# Shaping a minibinder for a PD(D/E)XK endonuclease domain

The starting design is an 89-residue minibinder, and it has no reliably predicted position on its target, a PD(D/E)XK endonuclease domain-containing protein from Alphaproteobacteria. Every structure here is computed, and every outcome reflects how a modelled interface is rated, with nothing measured.

Target sequence: MTEERREVSAARSNAGNTHIAGEMFVAAELAKRGYSVSLTMGNAKAVDLFAERNGNAICIQVKAIAHKRNVGWPLPFNKAKIIDKVLYVCVILNEVGEAPTYYVLPPHEVRERGRWYTNRAILDIGRLRGSGFEGAWHLIDAALRQAD

Starting design: SKPNGGTLAIHFLPKDNILTIRALEIGSGKPPKIYKIPIKGLSDAEAKKSAEKTAEKIYEKYKDKFGLTLAHKNRIRLLILYILLEVKN

Each candidate carries substitutions in the binder and is compared with the template, the best design up to that point.

## The binder's first strand and its helices

What do Pro14Val, Lys57Glu and Ile80Thr do to the starting design?

Result: The candidate is predicted to bind better and becomes the template. It now has a defined position, with its first strand paired to target residues Val37 to Met41 and its second helix against the target's helices. Val14 only grazes target Ala31, and neither Glu57 nor Thr80 makes lasting contact. Replacing proline may regularize the strand, but no substitution can be singled out.

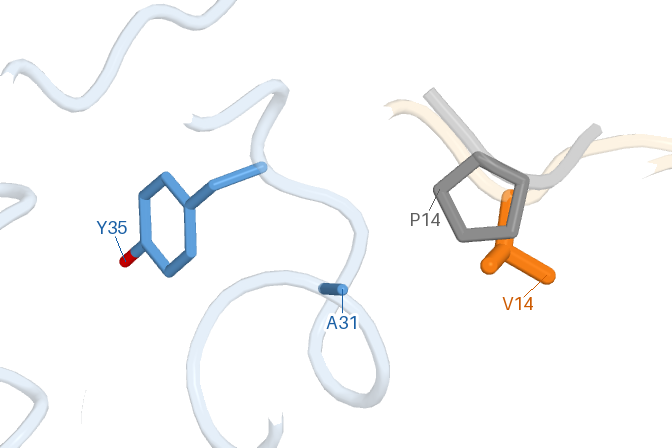
Pro14Val near target Ala31 and Tyr35, with the old side chain gray, the new one orange and target residues blue. In every panel, a dashed line is a polar contact in that particular model; the discussion ignores those that don't recur across predictions.

How does a candidate with Phe12His, Leu85Ile and Glu86Lys fare?

Result: It is expected to be a far weaker binder, and its placement becomes uncertain. In the template, Phe12 covers target Leu39, Leu85 rests on target Glu4 and Arg5, and Glu86 forms a salt bridge with target Lys32. A more polar ring, a differently branched side chain and a reversed charge could each contribute.

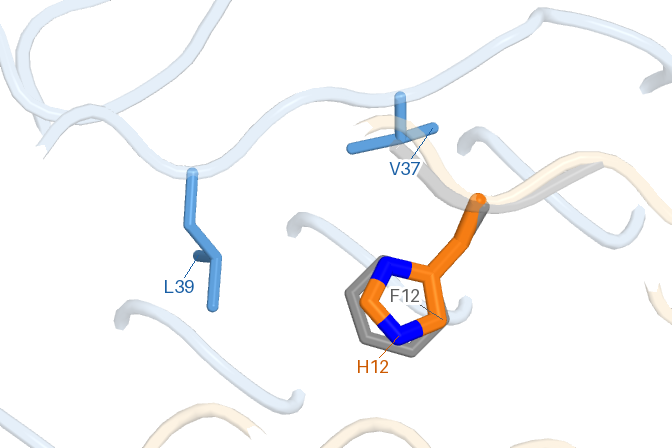
Phe12His beside target Val37 and Leu39.

What follows from Ala9Asn, Asp44Asn and Leu85Gln?

Result: Predicted binding is about the same, so the template stays. Asn9, like alanine, only skims the target's strand. Asn44 gives up aspartate's hydrogen bond to target Thr2 and salt bridge to Arg5, but also its possible repulsion from Glu4. Gln85 keeps just a faint touch on target Glu4. The contacts do not explain why these losses cost so little.

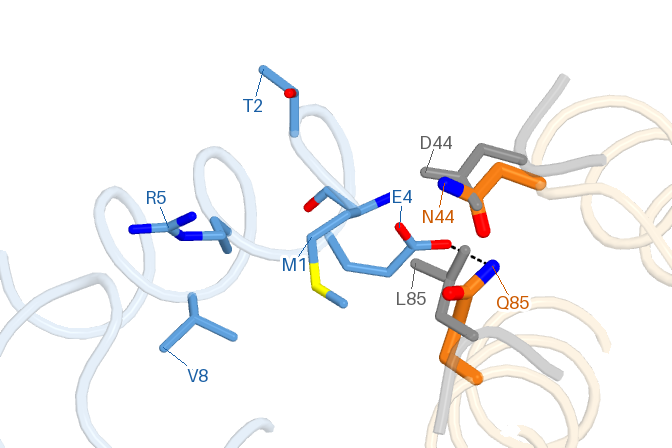
Asp44Asn and Leu85Gln near target Thr2, Glu4, Arg5 and Val8.

What happens with Ala9Gly, Leu68Phe and Leu79Met?

Result: This candidate is expected to bind about as well as the template and is not kept. Position 9 remains marginal, Phe68 meets target Met41 as leucine does, and Met79 keeps leucine's contacts with target Met24, Ala27 and Leu39. Both hydrophobic swaps appear to preserve the existing packing.

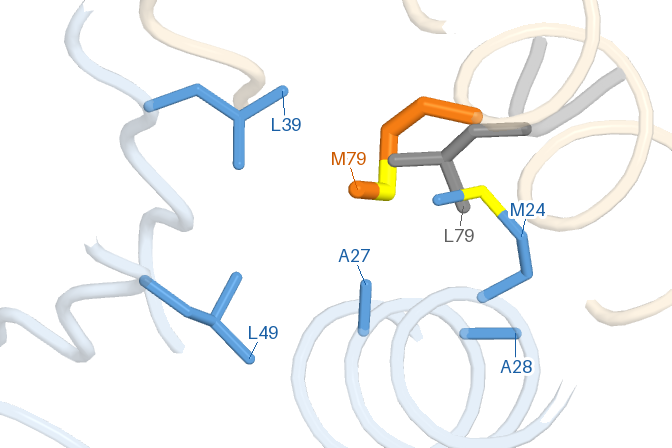
Leu79Met among target Met24, Ala27, Ala28, Leu39 and Leu49.

## The N-terminal loop and the second helix

How do Gly6Asn, Leu78Asn and Val87Glu affect the design?

Result: The model predicts worse binding and no longer settles on a position. In the template, Gly6 makes a backbone hydrogen bond with target Asn43, Leu78 touches target Ala11, and Val87 brushes target Lys32. Losing glycine's flexibility or leucine's nonpolar contact might be responsible.

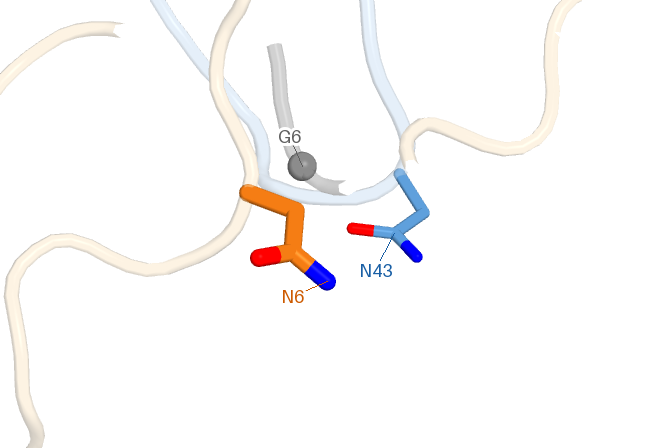
Gly6Asn beside target Asn43.

What does Glu86Gln do by itself?

Result: A weaker binder is expected, with no dependable placement. Glutamine is about the size of glutamate but neutral, so it cannot keep the salt bridge to target Lys32. This single substitution suggests that the charge matters.

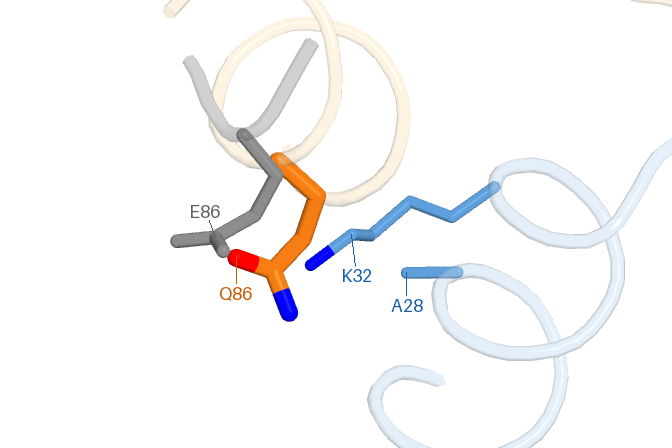
Glu86Gln near target Ala28 and Lys32.

## The paired strands

What is the effect of Ile10Met, Phe12Trp and Leu85Asp?

Result: The candidate is predicted to bind worse, and its position is unresolved. The template's Ile10 and Phe12 form backbone hydrogen bonds with target Leu39 and Val37, while their side chains cover target Met41 and Leu39. Methionine is more flexible and tryptophan bulkier, and Asp85 would bring negative charge near target Glu4. Any of these could be costly.

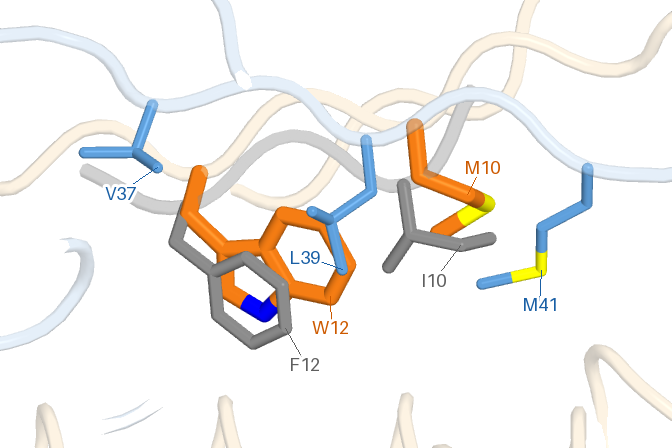
Phe12Trp and Ile10Met along target Val37, Leu39 and Met41.

How does Leu8Met alone compare?

Result: Expected binding hardly changes, and the template stands. Met8 keeps leucine's backbone hydrogen bond with target Met41 and adds packing against it. The backbone pairing seems to count for more here than the choice between these side chains.

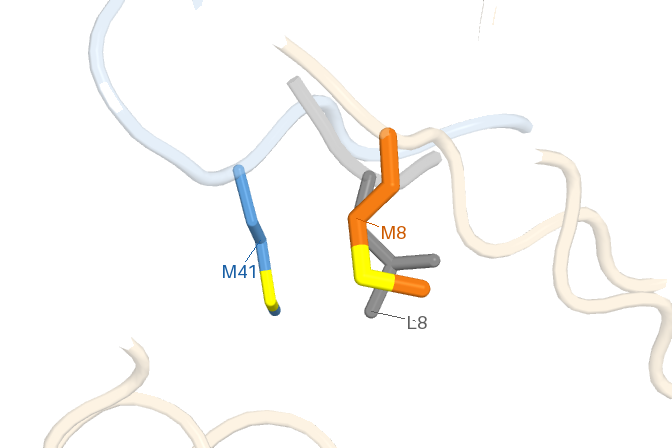
Leu8Met beside target Met41.

What comes of Phe12Arg, Lys48Gln and Arg75Ser?

Result: Binding is predicted to be far worse, and no clear arrangement emerges. Arg12 would put a charge where phenylalanine covers nonpolar target Leu39. Gln48 removes a positive charge beside target Glu4, and Ser75 cannot reproduce arginine's salt bridge with target Glu23. Their separate costs are unknown.

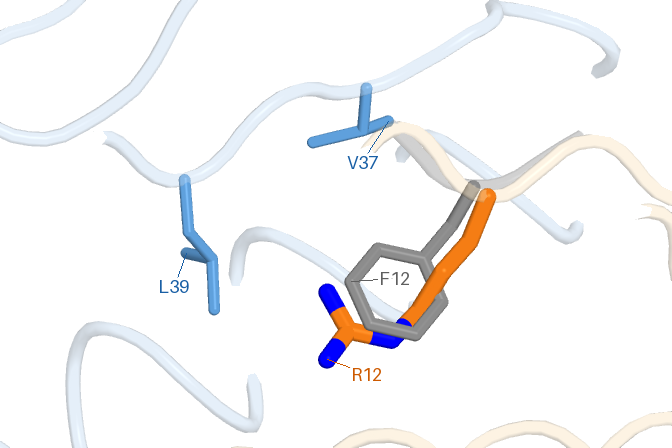
Phe12Arg beside target Val37 and Leu39, with the candidate laid onto the template's pose.

What about Phe12Ile, Leu13Phe and Val14Ile, three neighbors in the strand?

Result: This is expected to be a weaker binder, without a trustworthy position. In the template these residues meet target Leu39, Ser36 and Ala31, respectively. All three remain hydrophobic, which suggests that shape also matters along this stretch.

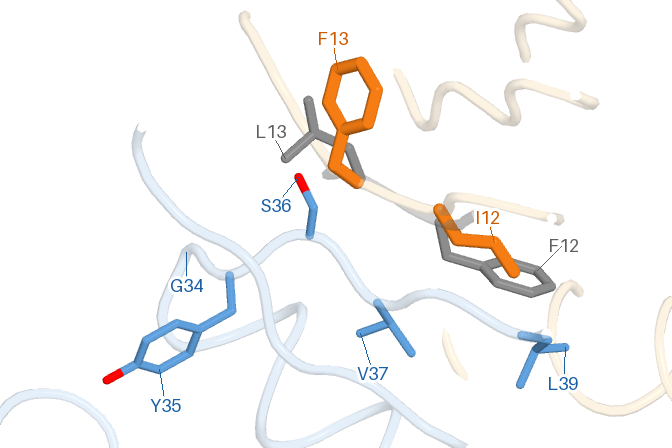
Phe12Ile and Leu13Phe along target Gly34 to Val37 and Leu39.

## The helical face and the region around target Ser36

What does Tyr82Phe change?

Result: The candidate is predicted to bind much like the template, which is retained. Tyr82 lies against target Val8, Met24, Phe25 and Ala28, whereas phenylalanine keeps only Met24 and Phe25. The hydroxyl appears dispensable while a ring occupies this nonpolar patch.

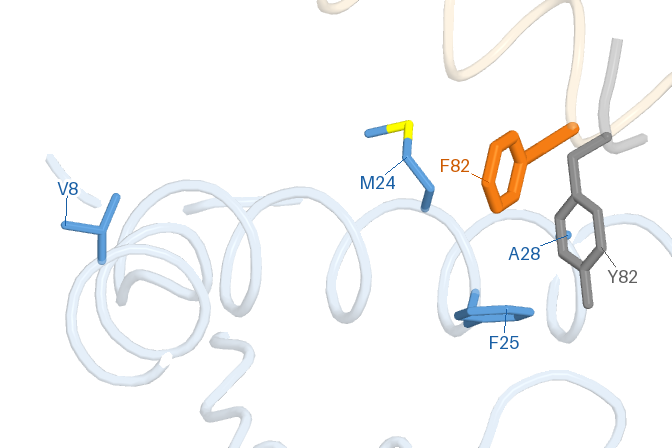
Tyr82Phe among target Val8, Met24, Phe25 and Ala28.

How do His11Phe, Asp44Met and His72Ile fare together?

Result: Worse binding is predicted, and the placement becomes doubtful. Phenylalanine cannot make His11's hydrogen bond to target Ser36, methionine lacks Asp44's polar links to target Thr2 and Arg5, and isoleucine reshapes a contact with target Met41. Since the Asn44 candidate tolerates losing those links, positions 11 and 72 are plausible suspects.

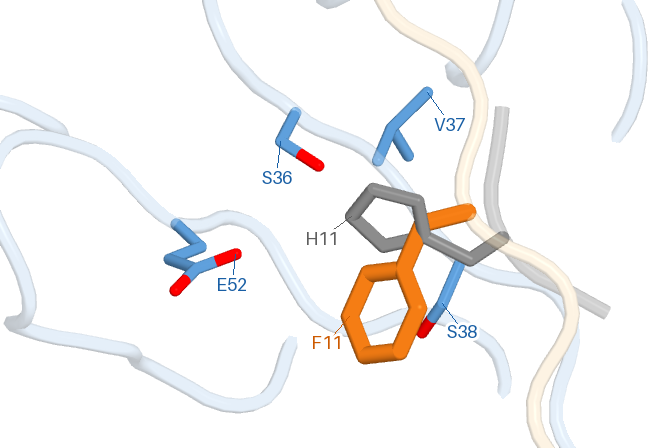
His11Phe near target Ser36, Val37, Ser38 and Glu52.

What happens with His11Asn, Leu79Asn and Leu85Val?

Result: The candidate is expected to be a far stronger binder and becomes the template. Where histidine bonds only to target Ser36, Asn11 also reaches Ser38 and the backbone of Val37. Asn79 keeps just target Leu39 among leucine's partners, and Val85 keeps just target Arg5. Meanwhile, binder Arg75 gains packing on target Leu39 and hydrogen bonds to the backbone of Thr40 and Asp48. The richer polar network may explain the gain, though no substitution is isolated.

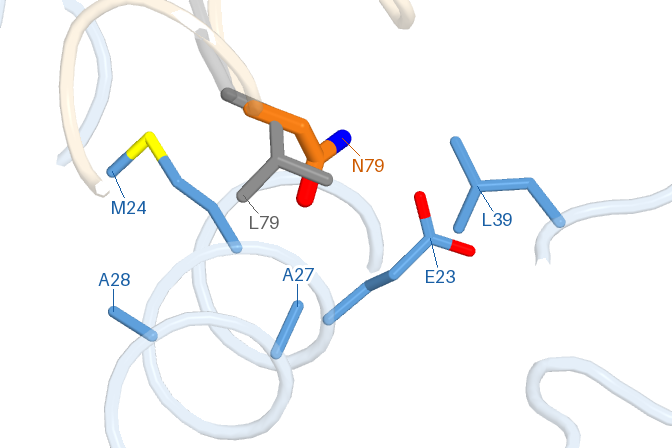
Leu79Asn among target Glu23, Met24, Ala27, Ala28 and Leu39.

What does Val85Leu do to this template?

Result: It is predicted to bind far better and is carried forward. Valine touches only target Arg5, while the longer leucine spans Glu4, Arg5 and Val8 and restores a hydrogen bond to Arg5 through its own backbone. Leucine also suits helices better. The previous gain therefore probably comes from Asn11, Asn79 or both, even though this candidate drops the bonds from Asn11 to target Val37 and from Arg75 to target Asp48.

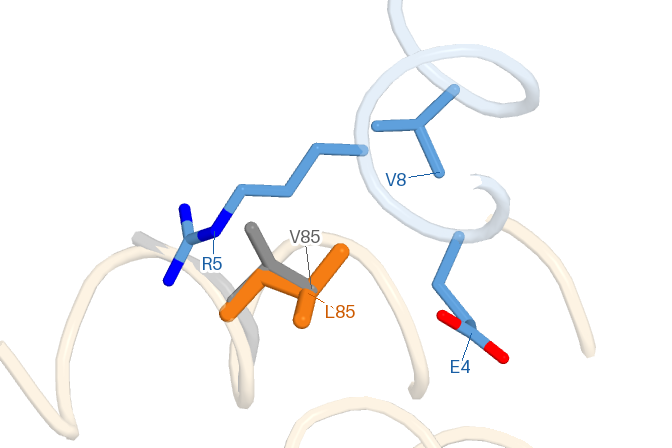
Val85Leu against target Glu4, Arg5 and Val8.

## The strand backbone and surrounding contacts

How does Phe12Pro affect the design?

Result: A far weaker binder is expected. Phenylalanine pairs with the backbone of target Val37 and covers Leu39, but proline does neither and only grazes Val37. Binder Leu13 also loses contact with target Ser36. Proline lacks both an aromatic ring and a backbone NH, so packing and pairing probably suffer together.

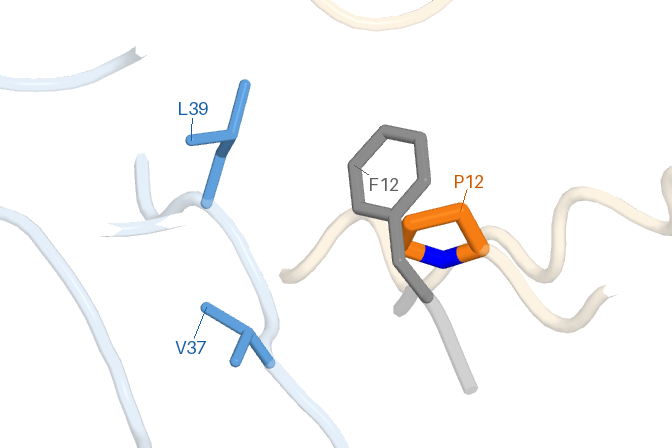
Phe12Pro beside target Val37 and Leu39.

What is the outcome of Ile10Pro, Arg77Lys and Lys88Arg?

Result: The model predicts far worse binding. Yet Pro10 still packs against target Met41 and keeps a backbone bond with Leu39, Lys77 preserves the salt bridge to target Glu7, and Arg88, like lysine, sits near positive target Arg5. Proline may strain the strand, and binder Thr7 does lose contact with target Thr40, but the contacts do not explain so large a drop.

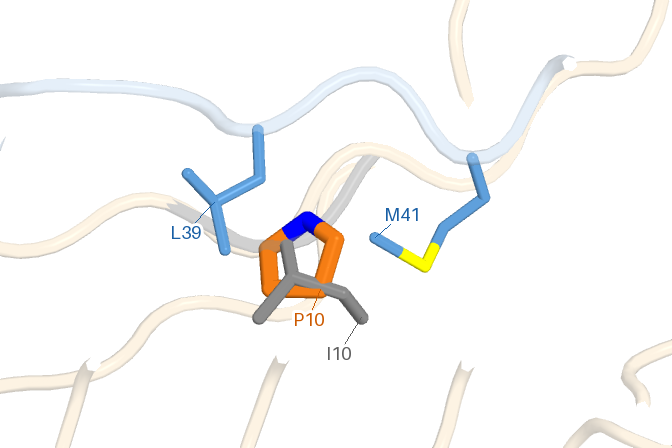
Ile10Pro beside target Leu39 and Met41.

What do Asn4Gln, Leu68Trp and Glu86Gln do?

Result: The candidate is expected to be a weaker binder, so the template stays. Gln4 loses asparagine's hydrogen bond to target Asn43, while Trp68 still meets target Met41. Gln86 trades the salt bridge with target Lys32 for packing on Ala28. This agrees with the earlier Glu86Gln result, although the other substitutions may contribute.

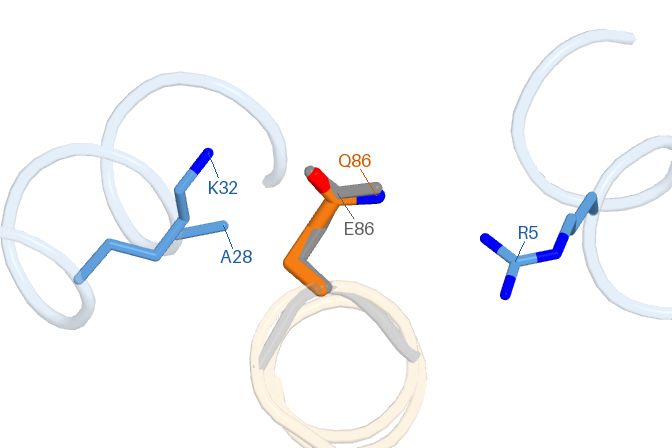
Glu86Gln near target Arg5, Ala28 and Lys32.

## What this target wants from a binder

The best design is the Val85Leu candidate. It differs from the start by His11Asn, Pro14Val, Lys57Glu, Leu79Asn and Ile80Thr, has a confidently modelled interface, and is predicted to bind far better.

Best design: SKPNGGTLAINFLVKDNILTIRALEIGSGKPPKIYKIPIKGLSDAEAKKSAEKTAEEIYEKYKDKFGLTLAHKNRIRLNTLYILLEVKN

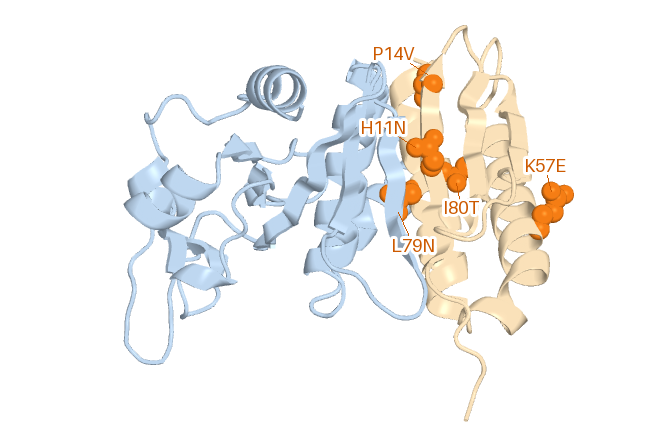
The whole final complex, with the target pale blue, the binder pale orange and side chains that differ from the start as orange spheres.

The predictions favor a strand and a helix working together. Binder positions 6, 8, 10 and 12 pair through their backbones with target Asn43, Met41, Leu39 and Val37. Ile10 and Phe12 add nonpolar cover, and every candidate replacing either is predicted to bind worse, though usually with other substitutions present. At position 11, a small hydrogen-bonding side chain appears to suit target Ser36 and Ser38.

On the second helix, the clearest preferences are leucine over valine at 85, against target Glu4, Arg5 and Val8, and a negative charge at 86, facing target Lys32. Either tyrosine or phenylalanine serves at 82, over target Met24 and Phe25. The best design also pairs Arg75 and Arg77 with target Glu23 and Glu7 and places Asn79 by target Met24 and Leu39, though none of these is tested alone.

The predictions argue against proline in the paired strand, giving up Phe12, and neutralizing or reversing the charge of Glu86.